User: Here is the target, a bacterial nuclear transport factor 2 family protein: MPPPKDAVAPLSTGGKEAYKVNLDEATRLATRHQDTYNGDFERYGDLYAEDYEGYRPGQGTSSGKAEMLALEQRATSACPDRKTKVLRVLAGEGAWFGIEELWEGTNTGGDEMFGSPGTKVAVYAFTLYEVKDGRFARAIVWTGRPHPGDGIRG
And the starting antibody Fv: VH: EVQLVESGGDLVKPGGSLKLSCAASGFTFRLFSMSWVRQTPDKRLEWVATILNYGGLTYYPDTVKGRFTISRDNAKNTLYLQMSSLKSEDTAMYYCTRLDPPWFDGPQIMDYWGQGTSVTVSS VL: NIMMTQSPSSLAVSAGEKVTMNCKSSQSLSGKFFKANKLAWYQQKPGQSPKLLIYWVSNRYSGVPDRFTGSGSGTDFTLTISSVQTEDLAVYYCHQSKLDLRWTFGGGTKLEIK

Predicted complex (target, then binder):
Amino acid sequence: MPPPKDAVAPLSTGGKEAYKVNLDEATRLATRHQDTYNGDFERYGDLYAEDYEGYRPGQGTSSGKAEMLALEQRATSACPDRKTKVLRVLAGEGAWFGIEELWEGTNTGGDEMFGSPGTKVAVYAFTLYEVKDGRFARAIVWTGRPHPGDGIRG
Amino acid sequence: EVQLVESGGDLVKPGGSLKLSCAASGFTFRLFSMSWVRQTPDKRLEWVATILNYGGLTYYPDTVKGRFTISRDNAKNTLYLQMSSLKSEDTAMYYCTRLDPPWFDGPQIMDYWGQGTSVTVSS
Amino acid sequence: NIMMTQSPSSLAVSAGEKVTMNCKSSQSLSGKFFKANKLAWYQQKPGQSPKLLIYWVSNRYSGVPDRFTGSGSGTDFTLTISSVQTEDLAVYYCHQSKLDLRWTFGGGTKLEIK
């Protein structure tokens, strides 16, 4: 049995059973992720634990919180109009939940990672998050190939 | 061509203060996190400070926390290190470094280093 | 903090010889889910600043000759130069970047050419 974990809402004191992320809580976390990323990016890092560790199996790489924030800032600078949209939320096992999302932007910043300057980019992603103390502590991220911004929508 | 040019190193007395600068060119400065790394007289390398390209977040080892402040001016393509309460242990060559975190999970590594600026703290 | 220990502290070889130098971390550089180890090697030639040589254990940085190879995992890492050239005279440093920008370097291995 895993140790108890705190919920997303402000913590109460006392002993806790093993924490689970039900669909309602997963949806609130997914919405906070989407809305903060899209409309309050200066606060985006607050969603993540200080010991955050993200893994990308497709690339065989990992990122801590500082690396993840640096990558997201680069993406934001390249595509200032970028937005993410949560397409699907799945309640997971224990403190884990899943998000399918569509990230879109236009490479007006001319970053070669997004192709030619001015290119519209759409990326589907699926992320499993583990929640600890109301913040994302771990993630497993699958990113699809970038494609034109008129791609498939959920 | 990427260039990092440090300046401001000097001889100072213990307890003194000094501000280092690093002029960056050949790349879009605001896209990159930046660090300071120092090399002591015995040739050991020590990480000193990092400032992210995100939110101005800063990180320091315990050896300098509270005494050193890293900052950046993206309009001037310049990185700074404000040092105070200097000690003899702070004597070193101070290097400005660039961190390269490419999209799609490339490495966050110190891919370019300046030539350094020398700081000597002696009574 | 993660301590990085390099050995030997120095060595001297003739051009064309194979060289191996070691780096050991006080904690595993592997993550819970991840086997990727955030271990880099830097080369510092006399009178120059350090330059990135190898990142994430075994990936050569752009322009690095293929005689340089990195290997290892967990706590034990190795830099190998298959056929040392005179321009390889340098101090070699390993570096870990596992913990939230609490980065540490090894003490260096000085390579001299006889």
What is the site like?

Advisor: It spans strands carrying target E53, R56 and T61, a helix carrying A66, E67, L71 and R74, and nearby residues such as Q59, M113 and F114. Numbering is sequential along each chain. All structures and binding effects here are computed predictions, not measurements.

User: What does heavy W to I at position 103 do in round 1?

Advisor: Predicted binding is much stronger, and the mutation is kept. The starting antibody cannot be placed reliably, whereas this one can, with I103 of the heavy CDR3 against target Q59. The smaller hydrophobic side chain probably fits more easily.

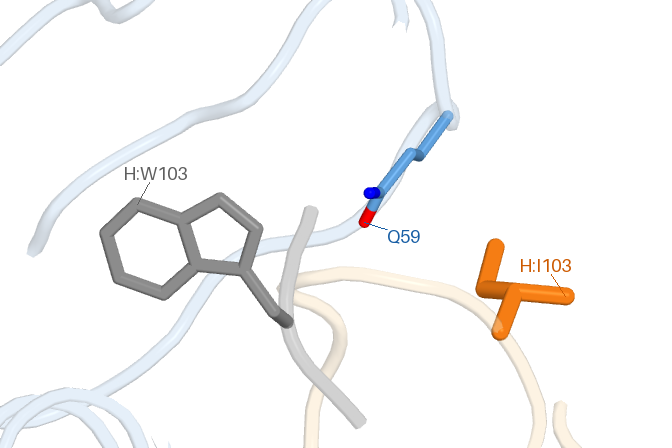
Heavy W to I at position 103 beside target Q59, with the old side chain gray, the new orange and the target blue. Each close-up shows one of several predicted models, with close polar atoms joined by dashes; the text goes by what most predictions agree on, which may be fewer bonds.

User: Round 2 pairs heavy I to W at position 103 with light L to Y at position 99. What happens?

Advisor: Predicted affinity falls sharply, so neither stays. The model loses its defined binding mode. Light L99 has no lasting contact to give up, and round 1 points to the tryptophan.

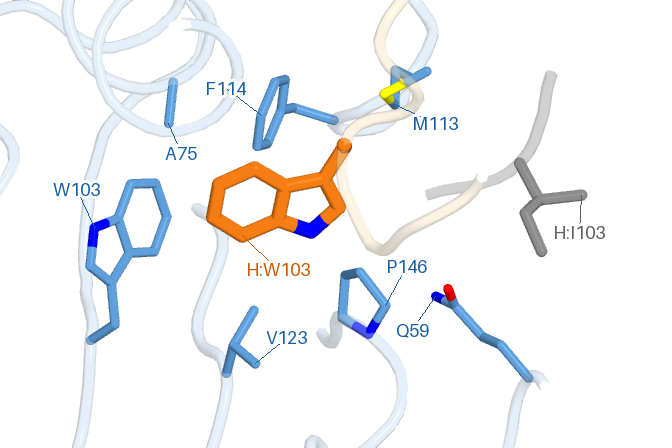
Heavy I to W at position 103, overlaid on the earlier pose near target Q59, M113 and F114.

User: What about heavy Y to L at position 59, heavy G to L at position 106 and light F to L at position 34?

Advisor: The calculation strongly disfavors them, and they are dropped. No reliable placement remains. Beforehand, heavy Y59 rests on target A66, heavy G106 grazes Q59, and light F34 lies against A7, V8, E53, Y55 and I140. Leucine may cover that patch poorly, though no mutation is isolated.

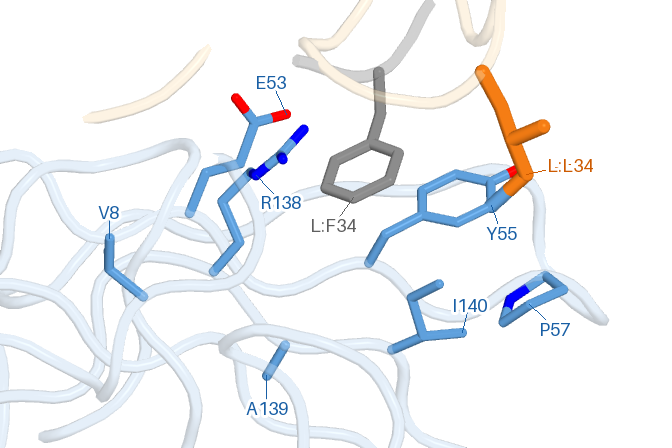
Light F to L at position 34 near target E53, Y55 and I140.

User: And round 4, with heavy L to F at position 52, heavy P to Q at position 107 and light F to I at position 34?

Advisor: This is a far poorer predicted binder and is discarded. It has no dependable pose. All three replace packing residues, including heavy L52 on target A66 and heavy P107 on T61, so any could be responsible.

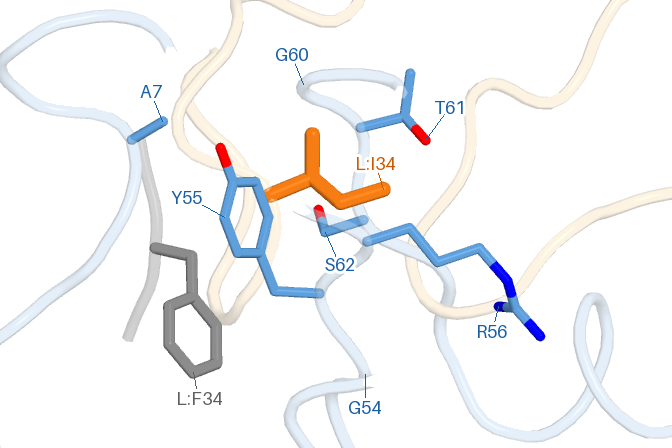
Light F to I at position 34, overlaid on the earlier pose near target G54, Y55 and R56.

User: How do heavy N to L at position 53 and heavy Q to K at position 108 fare?

Advisor: Predicted binding is much weaker, and neither is kept. The placement becomes uncertain. Heavy N53, in CDR2, hydrogen-bonds to the backbone of target A70, which a leucine side chain cannot do. Heavy Q108 only brushes E67 and A70.

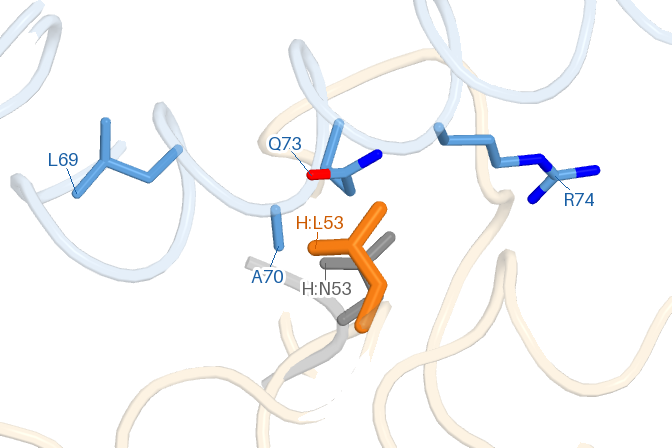
Heavy N to L at position 53, overlaid on the earlier pose near target A70 and Q73.

User: What of heavy Y to F at position 59 with heavy D to V at position 105?

Advisor: The predicted effect is negative, so round 1 still gives the best design so far. Heavy F59 still meets target A66, but V105 cannot keep aspartate's salt bridge to R56. Neighboring heavy CDR3 contacts with M113, Q59 and T61 also disappear, which may contribute.

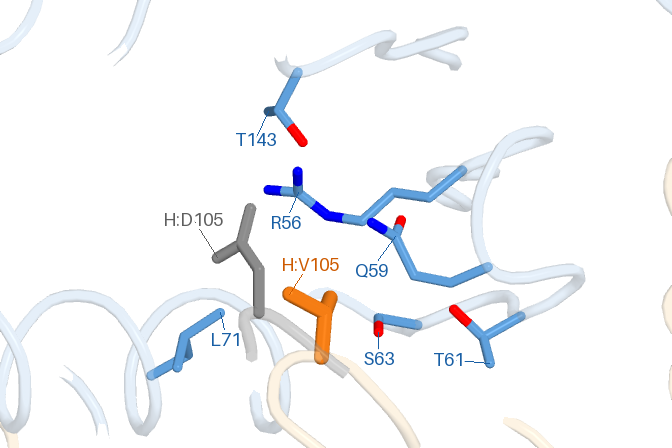
Heavy D to V at position 105 near target R56, T61 and L71.

User: Round 7 brings heavy T to R at position 28 and heavy G to K at position 55. The result?

Advisor: Predicted affinity rises, and both carry forward. Neither old residue holds a contact, while heavy R28 hydrogen-bonds to the backbone of target G109 and heavy K55 to that of E42. Their longer reach seems to outweigh lost hydrogen bonds to Q59 and R56.

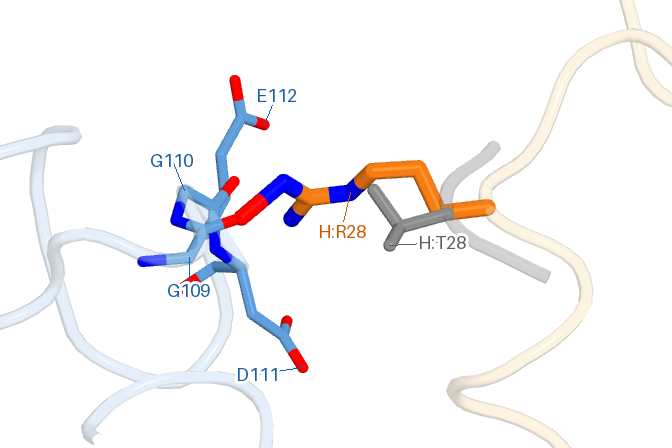
Heavy T to R at position 28 near target G109, G110 and D111.

User: What follows from heavy K to N at position 55, F to L at position 104 and G to E at position 106?

Advisor: The predicted effect is strongly negative, and none stays. No convincing pose is found. The mutations remove the lysine bonded to target E42 and the ring against L71, M113 and F114, and add charge near T61. Their shares cannot be separated.

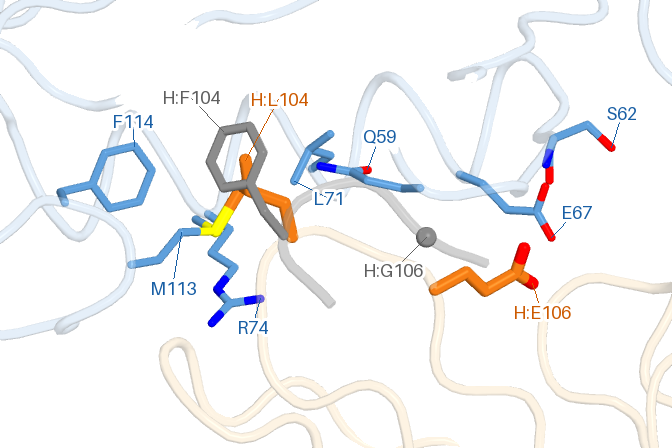
Heavy F to L at position 104 and G to E at position 106 near target L71, M113 and F114.

User: And heavy D to H at position 105, light L to Y at position 99 and light L to T at position 101?

Advisor: The calculation favors this set, making it the best design so far. Heavy H105 trades the salt bridge with target R56 for a hydrogen bond, still touching L71. Light Y99 makes no stable contact, and light T101 gives up leucine's contact with A66. These contacts do not explain the gain.

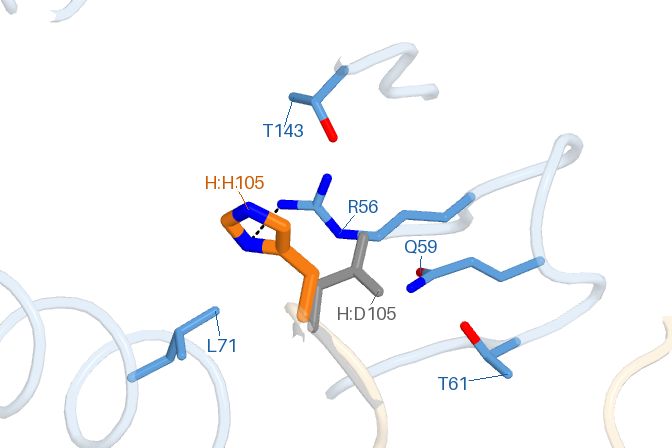
Heavy D to H at position 105 near target R56 and L71.

User: Round 10 has heavy H to D at position 105 and light D to N at position 100. How does it compare?

Advisor: Predicted binding is weaker, so both are dropped. The salt bridge to target R56 returns, but light N100, in CDR3, loses aspartate's hydrogen bonds to the backbone of K65 and A66.

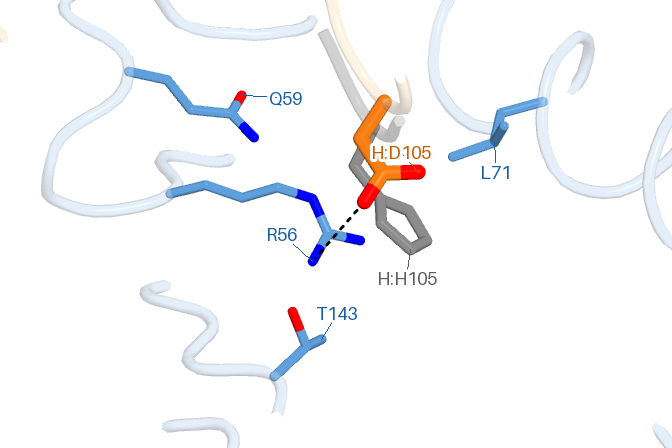
Heavy H to D at position 105 near target R56 and L71.

User: What about heavy R to D at position 30, I to W at position 103 and H to D at position 105?

Advisor: That is a poorer predicted binder, and it is set aside. Heavy D105 lacks histidine's hydrogen bond to target R56, and little seems to compensate: heavy W103 merely grazes M113, and heavy D30 skims S77.

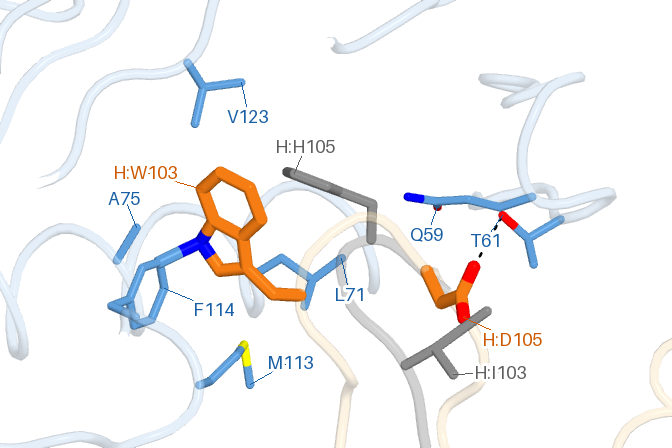
Heavy H to D at position 105 and I to W at position 103 near target Q59, L71 and M113.

User: And light D to N at position 100 alone?

Advisor: Predicted affinity falls, so aspartate stays. The backbone hydrogen bonds to target K65 and A66 vanish again. A carboxylate probably accepts these bonds better than an amide, enough to offset repulsion from nearby target E67.

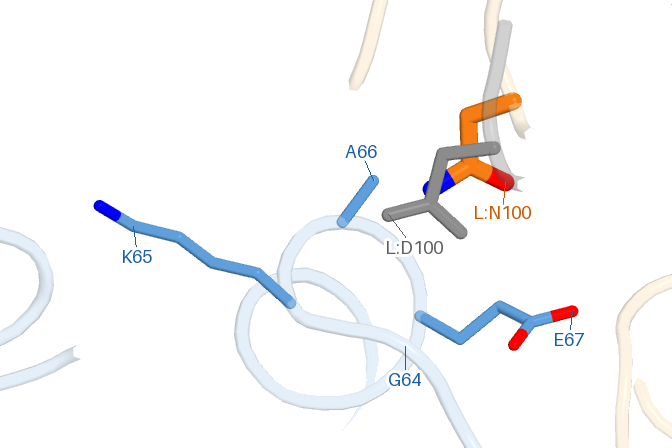
Light D to N at position 100 near target K65, A66 and E67.

User: What if that mutation joins heavy P to E at position 107 and heavy Q to E at position 108?

Advisor: The trio is heavily disfavored by the calculation and is not kept. Light N100 disengages, and heavy P107's contact with target T61 goes. Both glutamates sit by target E67, suggesting charge repulsion.

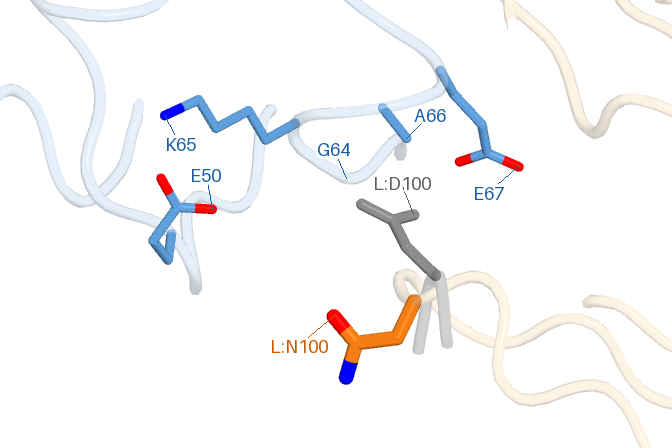
Light D to N at position 100 near target G64, A66 and E67.

User: Round 14 combines heavy H to D at position 105 with light K to N at position 38. What happens?

Advisor: Predicted affinity falls steeply, and neither carries forward. The antibody has no trustworthy placement. Light K38 supplies a salt bridge to target E67 and a hydrogen bond to the S62 backbone. Its loss is the likelier cause, since other designs with heavy D105 hold a pose.

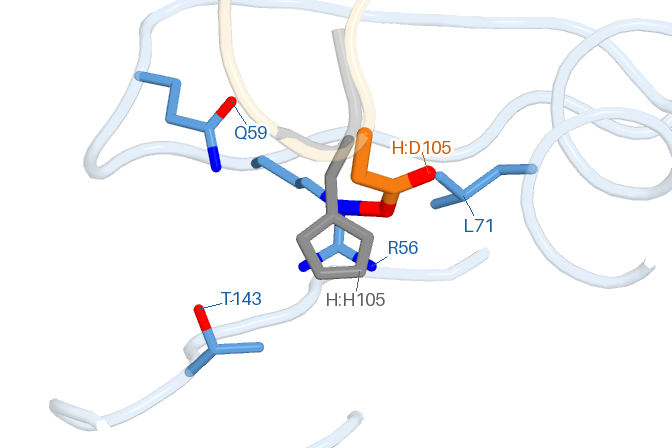
Heavy H to D at position 105 near target R56 and Q59.

User: How about heavy R to D at position 30, heavy I to E at position 109 and light T to L at position 101?

Advisor: The predicted effect is positive, and all three are kept. Light L101 regains target A66, heavy D30 brushes S77, and heavy E109 makes no lasting contact. The pose shifts: heavy R28 bonds to S77 and T108 instead of G109, and heavy H105 loses its bond to R56. No single mutation can be credited.

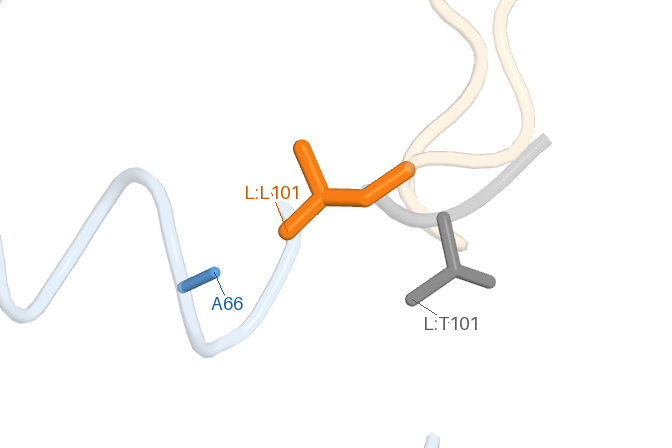
Light T to L at position 101 beside target A66.

User: And heavy Y to F at position 59, D to I at position 100 and I to M at position 103?

Advisor: Predicted binding is far weaker, so these are discarded. Heavy I100 loses aspartate's salt bridge to target R74, and heavy F59 leaves A66. Heavy I103, now nestled among R74, A75, D111 and F114, gives way to a methionine touching R74 and M113. Each loss may contribute.

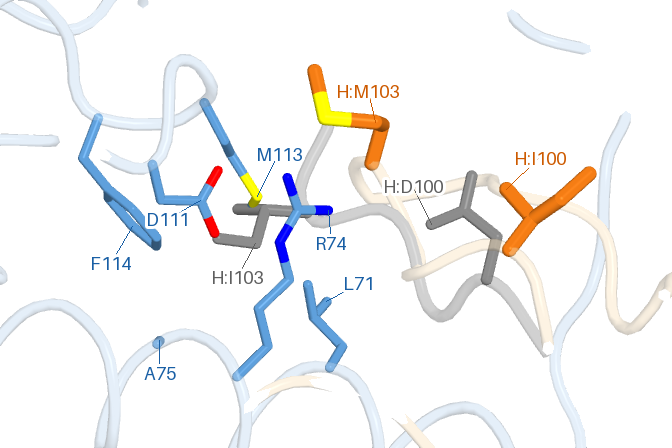
Heavy I to M at position 103 and D to I at position 100 near target R74, M113 and F114.

User: Which design is best overall?

Advisor: The one from round 15, a far better predicted binder than the start: VH: EVQLVESGGDLVKPGGSLKLSCAASGFRFDLFSMSWVRQTPDKRLEWVATILNYKGLTYYPDTVKGRFTISRDNAKNTLYLQMSSLKSEDTAMYYCTRLDPPIFHGPQEMDYWGQGTSVTVSS VL: NIMMTQSPSSLAVSAGEKVTMNCKSSQSLSGKFFKANKLAWYQQKPGQSPKLLIYWVSNRYSGVPDRFTGSGSGTDFTLTISSVQTEDLAVYYCHQSKYDLRWTFGGGTKLEIK
Its new residues are heavy R28, D30, K55, I103, H105 and E109, and light Y99.

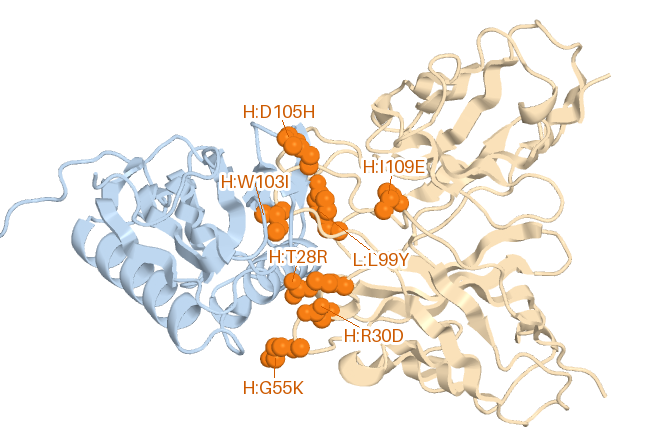
The final complex, with the target pale blue, the binder pale orange and side chains that differ from the start as orange spheres.

User: What does this target want from a binder?

Advisor: The predictions favor a compact hydrophobic residue at heavy 103, and aromatic rings at heavy 104, against target M113 and F114, and light 34, against Y55 and I140. They favor complementary charges: heavy D100 for target R74, and light K38 for E67. Hydrogen-bonding side chains surround these, with heavy R28, N53, Y54 and K55 reaching target backbone and light Y99 reaching E53.

They disfavor tryptophan at heavy 103, aliphatic replacements for those rings, acids at heavy 107 and 108, and asparagine at light 100, although that aspartate's contacts are absent from the final pose. Only isoleucine over tryptophan at heavy 103 and aspartate over asparagine at light 100 rest on single mutations; the rest is inferred from combined mutations and modelled contacts.